# Substitutions in a minibinder against a prolyl-tRNA synthetase associated domain

The surface covered by the binder combined exposed hydrophobic side chains with glycine-containing loops and scattered charges. It belonged to a prolyl-tRNA synthetase associated domain-containing protein from Micrococcales, and the binder was a three-helix design of 73 residues. All structures were modeled, and the effects on binding are estimates that remain untested by experiment.

Target sequence: MTAAEHFEGNEAEQRRLLLDYLAKAGIQTTPIVEYPAHSSIEEGKHLRGDLPGTFTKNLLLKDKKGGLFFVTAYEDTDIDLKALHTKIGARGRLGFASIETMIERLRVVPGTATPLALFHDTDREITLVIDQALEGADQLNFHPMSHTGSIGISWAGFSAFAAASGHEPVVVDLTATAEVA

Starting binder: MPPFSFFFYMFEILEYMLRFAIIFADDDDDDDDDRDEYARDVIEYFEKFEELFKDNPEALKLIRRLMRRFRNR

Modelled complex:
């Protein structure tokens, strides 16, 4: 499945599966806020800027031994990419997991990546890494398996999701150090 | 055609890939094979991203600007 094919035919089903999972696990969320379709950077930034809560950025990384790490960071965190592998216990330098791996394991693509997709990782093969800047947030905003919406969840709710899905988070200071090596 | 919100998040990933490429150039001076492998992965990712947004001129312009920065390293 190409990213375009995933994007056009998969999102509604995946959103429904996520919402069903959250409801069965008793996890409280906001209603999903839909974005209208838009075609410019400027329009997209305006629409997002009206939402309350903390926005995140989400990466699926792979180490040299094939270990997978889902990294969720506060959107403004300047991630210390050079030190990241040591901070998260990766074996060797990190790279990006392929788009095919992301679709296969999590049923998302880079533009819809969300830690909530970890409910698909039933074998618990992916390590969840969380920026410590997100701890205690009243509302974290994630993609709800689709590109056109945002779902809000408290830190406590997200922690309950992590526990329910079997992904005990590695909570880490992801910030870049000022040290020049 | 994917909406722009999808593009925004994928574009951020491309910027992180460029940053990783810079780190490999600085930190991996004695392992040219790792740099070559990563460069191939970056090019492949850009090609897939260009194909996805082939009908969106604004998106293509931004993608190609980043690719030029990568190639000019």

Each step made two substitutions in the baseline, the best design up to that point. Residues belong to the binder unless identified as the target's.

## Step 1: glutamine in place of Phe4, valine in place of Ile13

The Gln4/Val13 variant's predicted affinity was about that of the baseline. In the first helix, Gln4 gave up phenylalanine's packing against target Ser39, Ser40 and Ile41, while the smaller Val13 still reached target Phe96 and Pro110. Neither was kept.

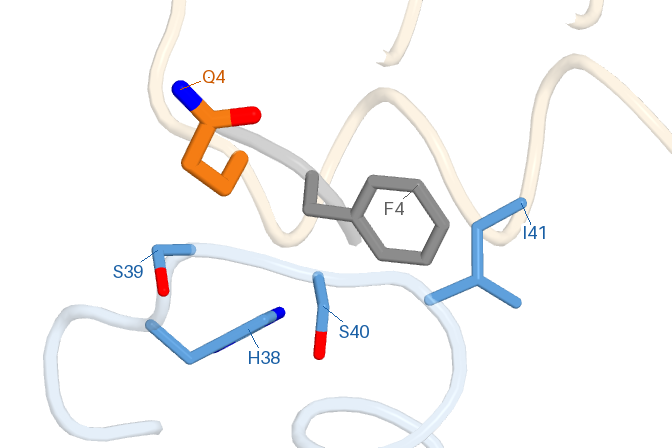
Glutamine (orange) in place of Phe4 (gray), near target His38, Ser39, Ser40 and Ile41 (blue). Here and below, any dashes link polar atoms that lie close in one sampled model; the text follows the consensus of the predictions, so the two can differ.

## Step 2: tyrosine in place of Phe8, glutamine in place of Arg19

Tyr8 and Gln19 yielded a binder expected to grip about as firmly as the baseline, which stood. Position 8 lost contact with target Arg48, and position 19 lost its salt bridge to target Asp78 and backbone hydrogen bond to target Ile79. The contacts did not explain this tolerance.

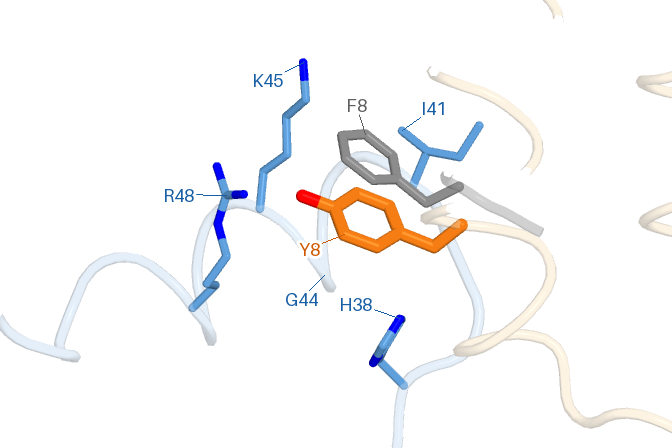
Tyrosine in place of Phe8, with target His38, Ile41, Gly44, Lys45 and Arg48.

## Step 3: glutamine in place of Asp34, isoleucine in place of Glu58

Our model estimated that Gln34 and Ile58 left binding essentially unchanged, and neither was kept. In the second helix, Gln34 rested against target Lys64 without aspartate's salt bridge, suggesting that this charge pair was dispensable. Position 58, in the third helix, had little target contact either way.

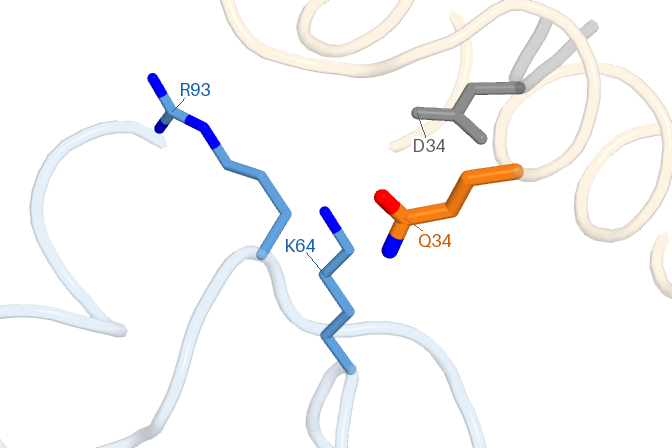
Glutamine in place of Asp34, with target Lys64 and Arg93.

## Step 4: tyrosine in place of Phe6, leucine in place of Met17

The computed effect of Tyr6 and Leu17 was to leave binding much as it was, so the baseline stood. Tyr6 preserved the ring's contacts with target Phe7, Val109, Gly111, Thr112 and His147. Leu17, hydrophobic like methionine, still lay against target Phe96.

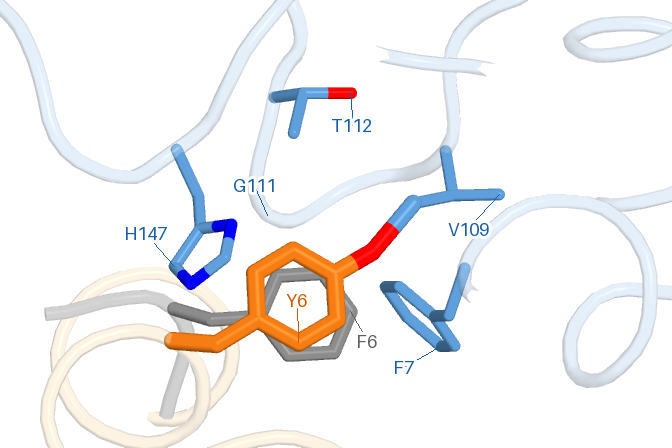
Tyrosine in place of Phe6, with target Phe7, Val109, Gly111, Thr112 and His147.

## Step 5: histidine in place of Arg19, lysine in place of Ile23

The His19/Lys23 variant's predicted affinity was far higher, and it became the baseline. Arg19 had formed a salt bridge with target Asp78, while Ile23 had leaned on target Leu81 and Lys82. Now His19 hydrogen-bonded to that aspartate and Lys23 supplied the salt bridge. Tyr16 also gained a hydrogen bond to the target Ile79 backbone. This polar network plausibly suited the acidic loop, although neither substitution could be credited alone.

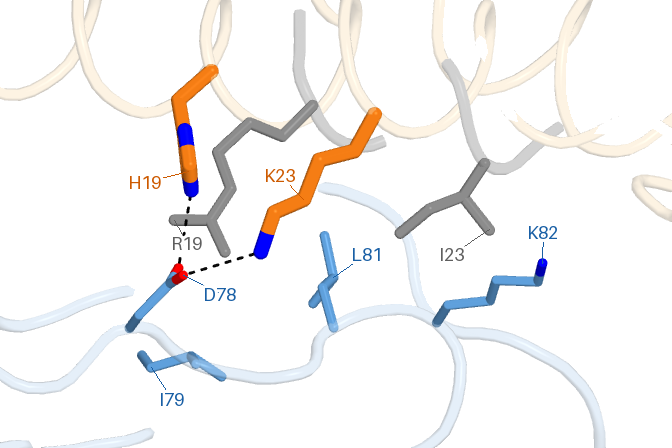
Histidine in place of Arg19 and lysine in place of Ile23, with target Asp78, Ile79, Leu81 and Lys82.

## Step 6: asparagine in place of Met10, methionine in place of Tyr45

Asn10 and Met45 yielded a binder expected to grip far less firmly, and were discarded. No binding geometry could be modeled reliably. Met10 had only grazed the target, whereas Tyr45 had covered target Phe96, Ile99 and Pro110 and hydrogen-bonded to the target Ala97 backbone, making its removal the likelier cause.

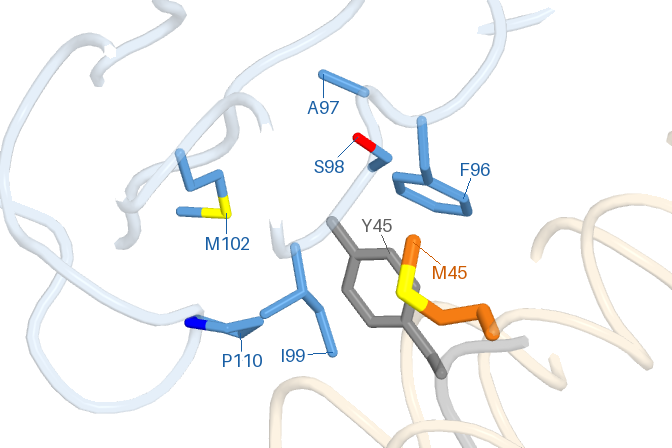
Methionine in place of Tyr45, with target Phe96, Ala97, Ile99 and Pro110.

## Step 7: threonine in place of Asp31, phenylalanine in place of Tyr45

Our model estimated that Thr31 and Phe45 greatly diminished binding, and both were dropped. Loop position 31 only brushed target Arg93 in either form. Phe45 still met target Ile99 and Pro110 but lost target Phe96 and the bond to target Ala97. Together with step 6, this suggested that tyrosine's hydroxyl anchored the ring.

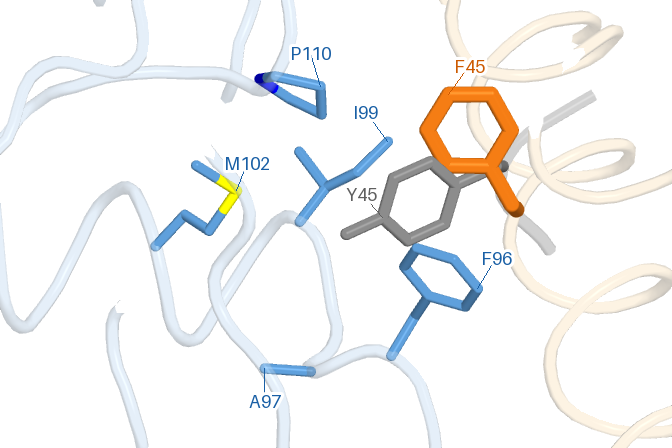
Phenylalanine in place of Tyr45, with target Phe96, Ala97, Ile99 and Pro110.

## Step 8: leucine in place of Phe8, leucine in place of Met17

The computed effect of Leu8 and Leu17 was to reduce binding, and neither was kept. In this baseline, Phe8 lay along a target helix at Ile41, Gly44, Lys45 and Arg48, whereas Leu8 reached only target Ser40 and Ile41. Leu17 retained its contact and had been tolerated earlier, pointing toward position 8.

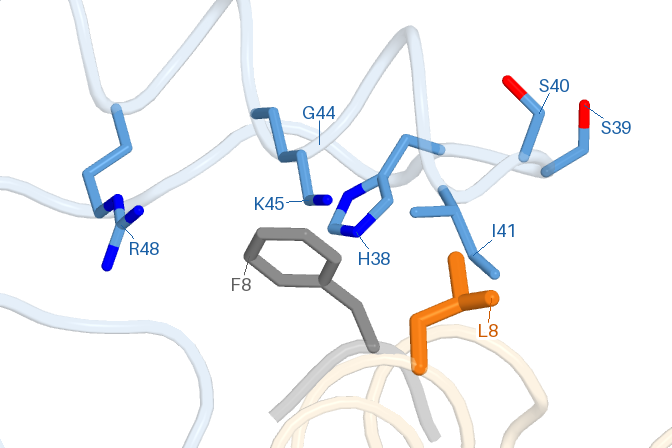
Leucine in place of Phe8, with target Ser40, Ile41, Gly44, Lys45 and Arg48.

## Step 9: leucine in place of Phe8, leucine in place of Phe49

The Leu8/Leu49 variant's predicted affinity was lower, and the baseline stood. Leu8 again left target Gly44, Lys45 and Arg48, settling along target His38 to Ile41. In the second helix, Leu49 scarcely reached target Ile99, where phenylalanine had covered both that residue and target Pro110. Either lost ring could have mattered.

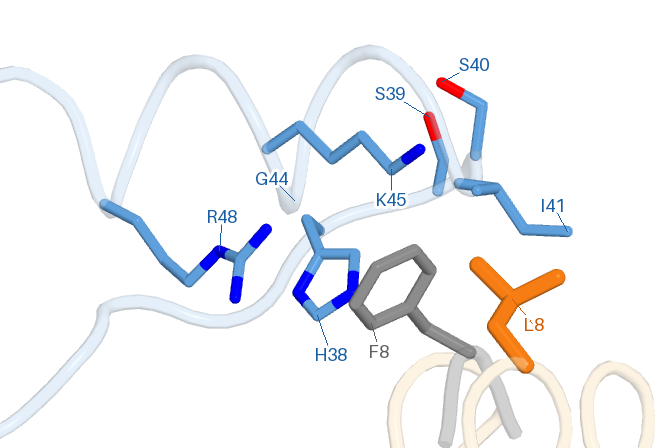
Leucine in place of Phe8, with target His38 to Ile41, Gly44, Lys45 and Arg48.

## Step 10: aspartate in place of Glu12, valine in place of Phe24

Asp12 and Val24 yielded a binder expected to grip less firmly, and were dropped. Both shortened side chains in the first helix. Asp12 lost glutamate's salt bridge to target Arg48, and Val24 lost phenylalanine's packing against target Lys82, so reduced reach was a plausible cause.

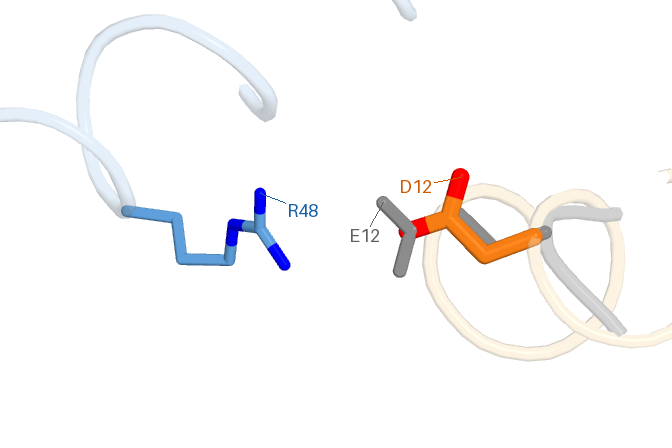
Aspartate in place of Glu12, with target Arg48.

## Step 11: aspartate in place of Glu12, tryptophan in place of Tyr16

Our model estimated that Asp12 and Trp16 diminished binding, and neither was kept. Asp12 paired with target Lys45 instead of Arg48. Trp16 added packing against target Leu81 and Phe96 but lost tyrosine's hydrogen bonds to target Lys57 and the backbones of target Thr77 and Ile79. His19 also released target Asp78. Extra bulk apparently did not compensate.

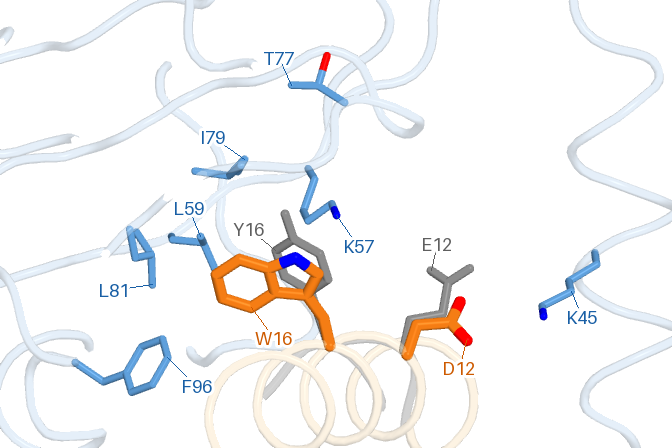
Tryptophan in place of Tyr16 and aspartate in place of Glu12, with target Lys45, Lys57, Thr77, Ile79, Leu81 and Phe96.

## Step 12: methionine in place of Glu12, tyrosine in place of Asp34

The computed effect of Met12 and Tyr34 was to boost binding greatly, and this variant became the baseline. Met12 traded the salt bridge with target Arg48 for packing against target Ile41 and Lys45. Tyr34 gave up salt bridges with target Lys64 and Arg93, lying against target Arg93 and Leu94 and hydrogen-bonding to the latter's backbone. Lysine and arginine have long nonpolar stems, and covering these may have been worth more than exposed charge pairs.

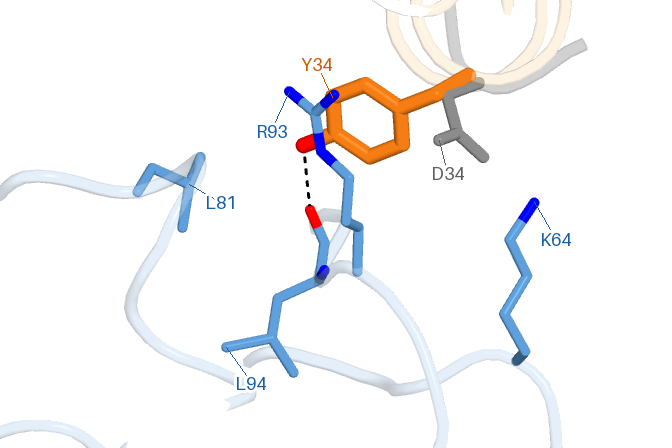
Tyrosine in place of Asp34, with target Lys64, Leu81, Arg93 and Leu94.

## Step 13: glutamine in place of Met17, alanine in place of Asn72

The Gln17/Ala72 variant's predicted affinity was far lower, and the baseline stood. Position 72, near the C-terminus, had no lasting target contact. Gln17 still touched target Phe96, but probably set a polar amide where a hydrophobic group fitted better. Asp41 also lost its hydrogen bond to that target residue's backbone.

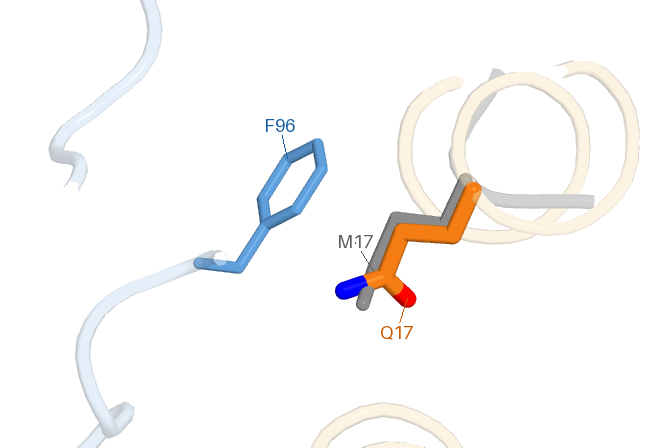
Glutamine in place of Met17, with target Phe96.

## Step 14: tyrosine in place of Phe6, valine in place of Lys48

Tyr6 and Val48 yielded a binder expected to grip far less firmly, and were discarded. The binder shifted on the target, carrying Tyr6 away from the site around target Val109 and His147. In the second helix, Val48 lacked lysine's packing on target Ile99 and salt bridge to target Glu100, which may have helped fix the orientation.

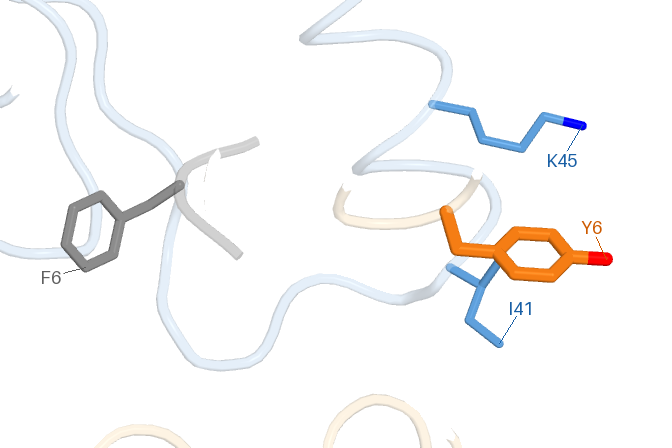
Tyrosine in place of Phe6, with target Ile41 and Lys45 and the old binder laid onto the new pose.

## Step 15: tyrosine in place of Phe6, aspartate in place of Tyr34

Our model estimated that Tyr6 and Asp34 greatly diminished binding, and both were dropped. Asp34 regained its salt bridges but lost the packing and hydrogen bond at target Leu94, while Tyr6 lost only target Phe7. This supported a role for Tyr34, without isolating it.

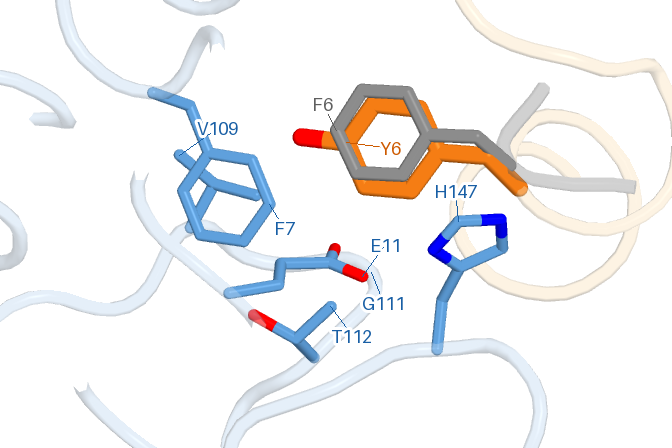
Tyrosine in place of Phe6, with target Phe7, Val109, Thr112 and His147.

## Step 16: tyrosine in place of Phe6, alanine in place of Tyr9

The computed effect of Tyr6 and Ala9 was to reduce binding, and neither was kept. Tyr6 held its contacts and added a hydrogen bond to target Glu11. One helical turn away, Ala9 touched only target Gly111, probably leaving a gap where tyrosine had also covered target Thr112, His143 and His147.

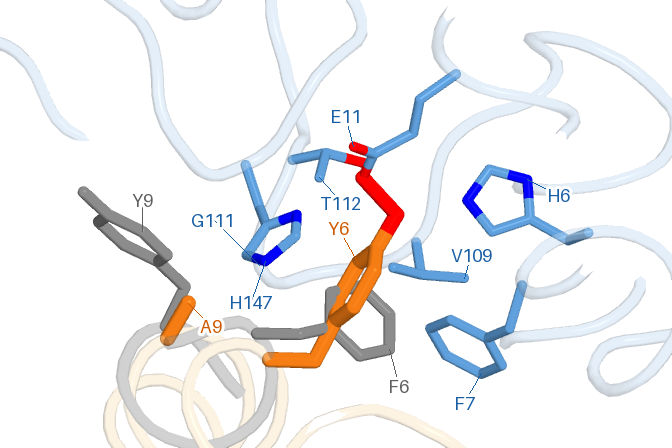
Tyrosine in place of Phe6 and alanine in place of Tyr9, with target Phe7, Glu11, Gly111, Thr112 and His147.

## Step 17: lysine in place of Phe8, glutamate in place of Asp33

The Lys8/Glu33 variant's predicted affinity was far lower, and the baseline stood. Position 33 made no lasting target contact. Lys8 abandoned the ring's site on target His38, Ile41, Gly44 and Lys45 for a salt bridge with target Glu43, and the binder shifted. A charged group seemed a poor replacement for this packing.

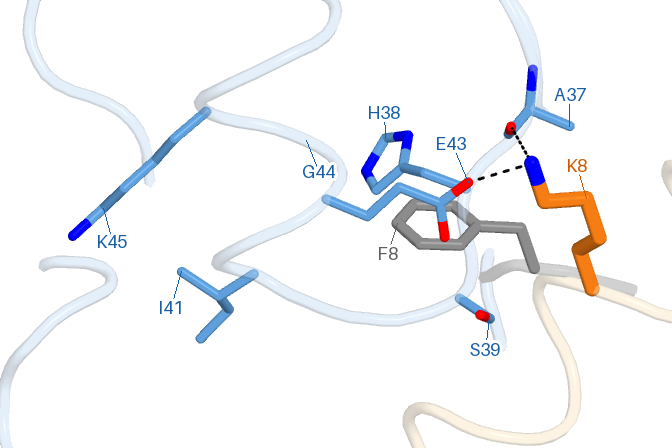
Lysine in place of Phe8, with target His38, Ile41, Glu43, Gly44 and Lys45.

## The resulting design and the target's preferences

The best design came from step 12 and carried Met12, His19, Lys23 and Tyr34. It was predicted to bind far better than the starting binder, through a confidently modeled interface.

Final binder: MPPFSFFFYMFMILEYMLHFAIKFADDDDDDDDYRDEYARDVIEYFEKFEELFKDNPEALKLIRRLMRRFRNR

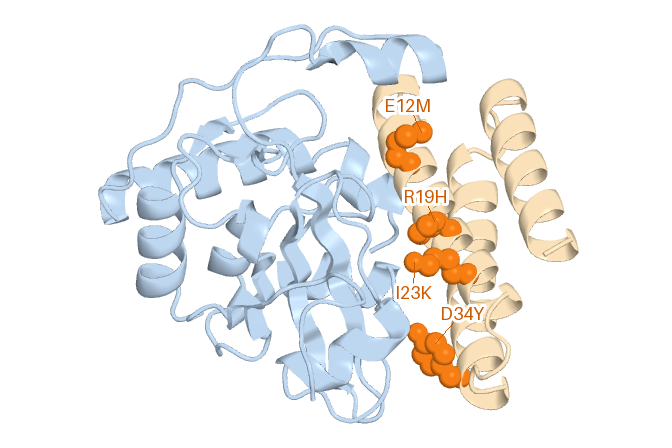
The final complex, with the target pale blue, the binder pale orange and the changed side chains as orange spheres.

Although paired substitutions left individual contributions uncertain, the predictions favored tyrosines that both packed and hydrogen-bonded: Tyr45 at target Phe96, Ala97 and Ile99, Tyr16 at target Lys57 and Ile79, and Tyr34 at target Arg93 and Leu94. They favored aromatic rings at positions 8, 9 and 49, and hydrophobic side chains at 12 and 17, facing target Ile41 and Phe96 respectively. Polar partners suited the target's acidic residues, with His19 and Lys23 at Asp78 and Lys48 at Glu100.

The predictions argued against shrinking those rings, replacing Tyr16 or Tyr45, placing a polar group at 17, and trading the packing at 8 or 34 for salt bridges.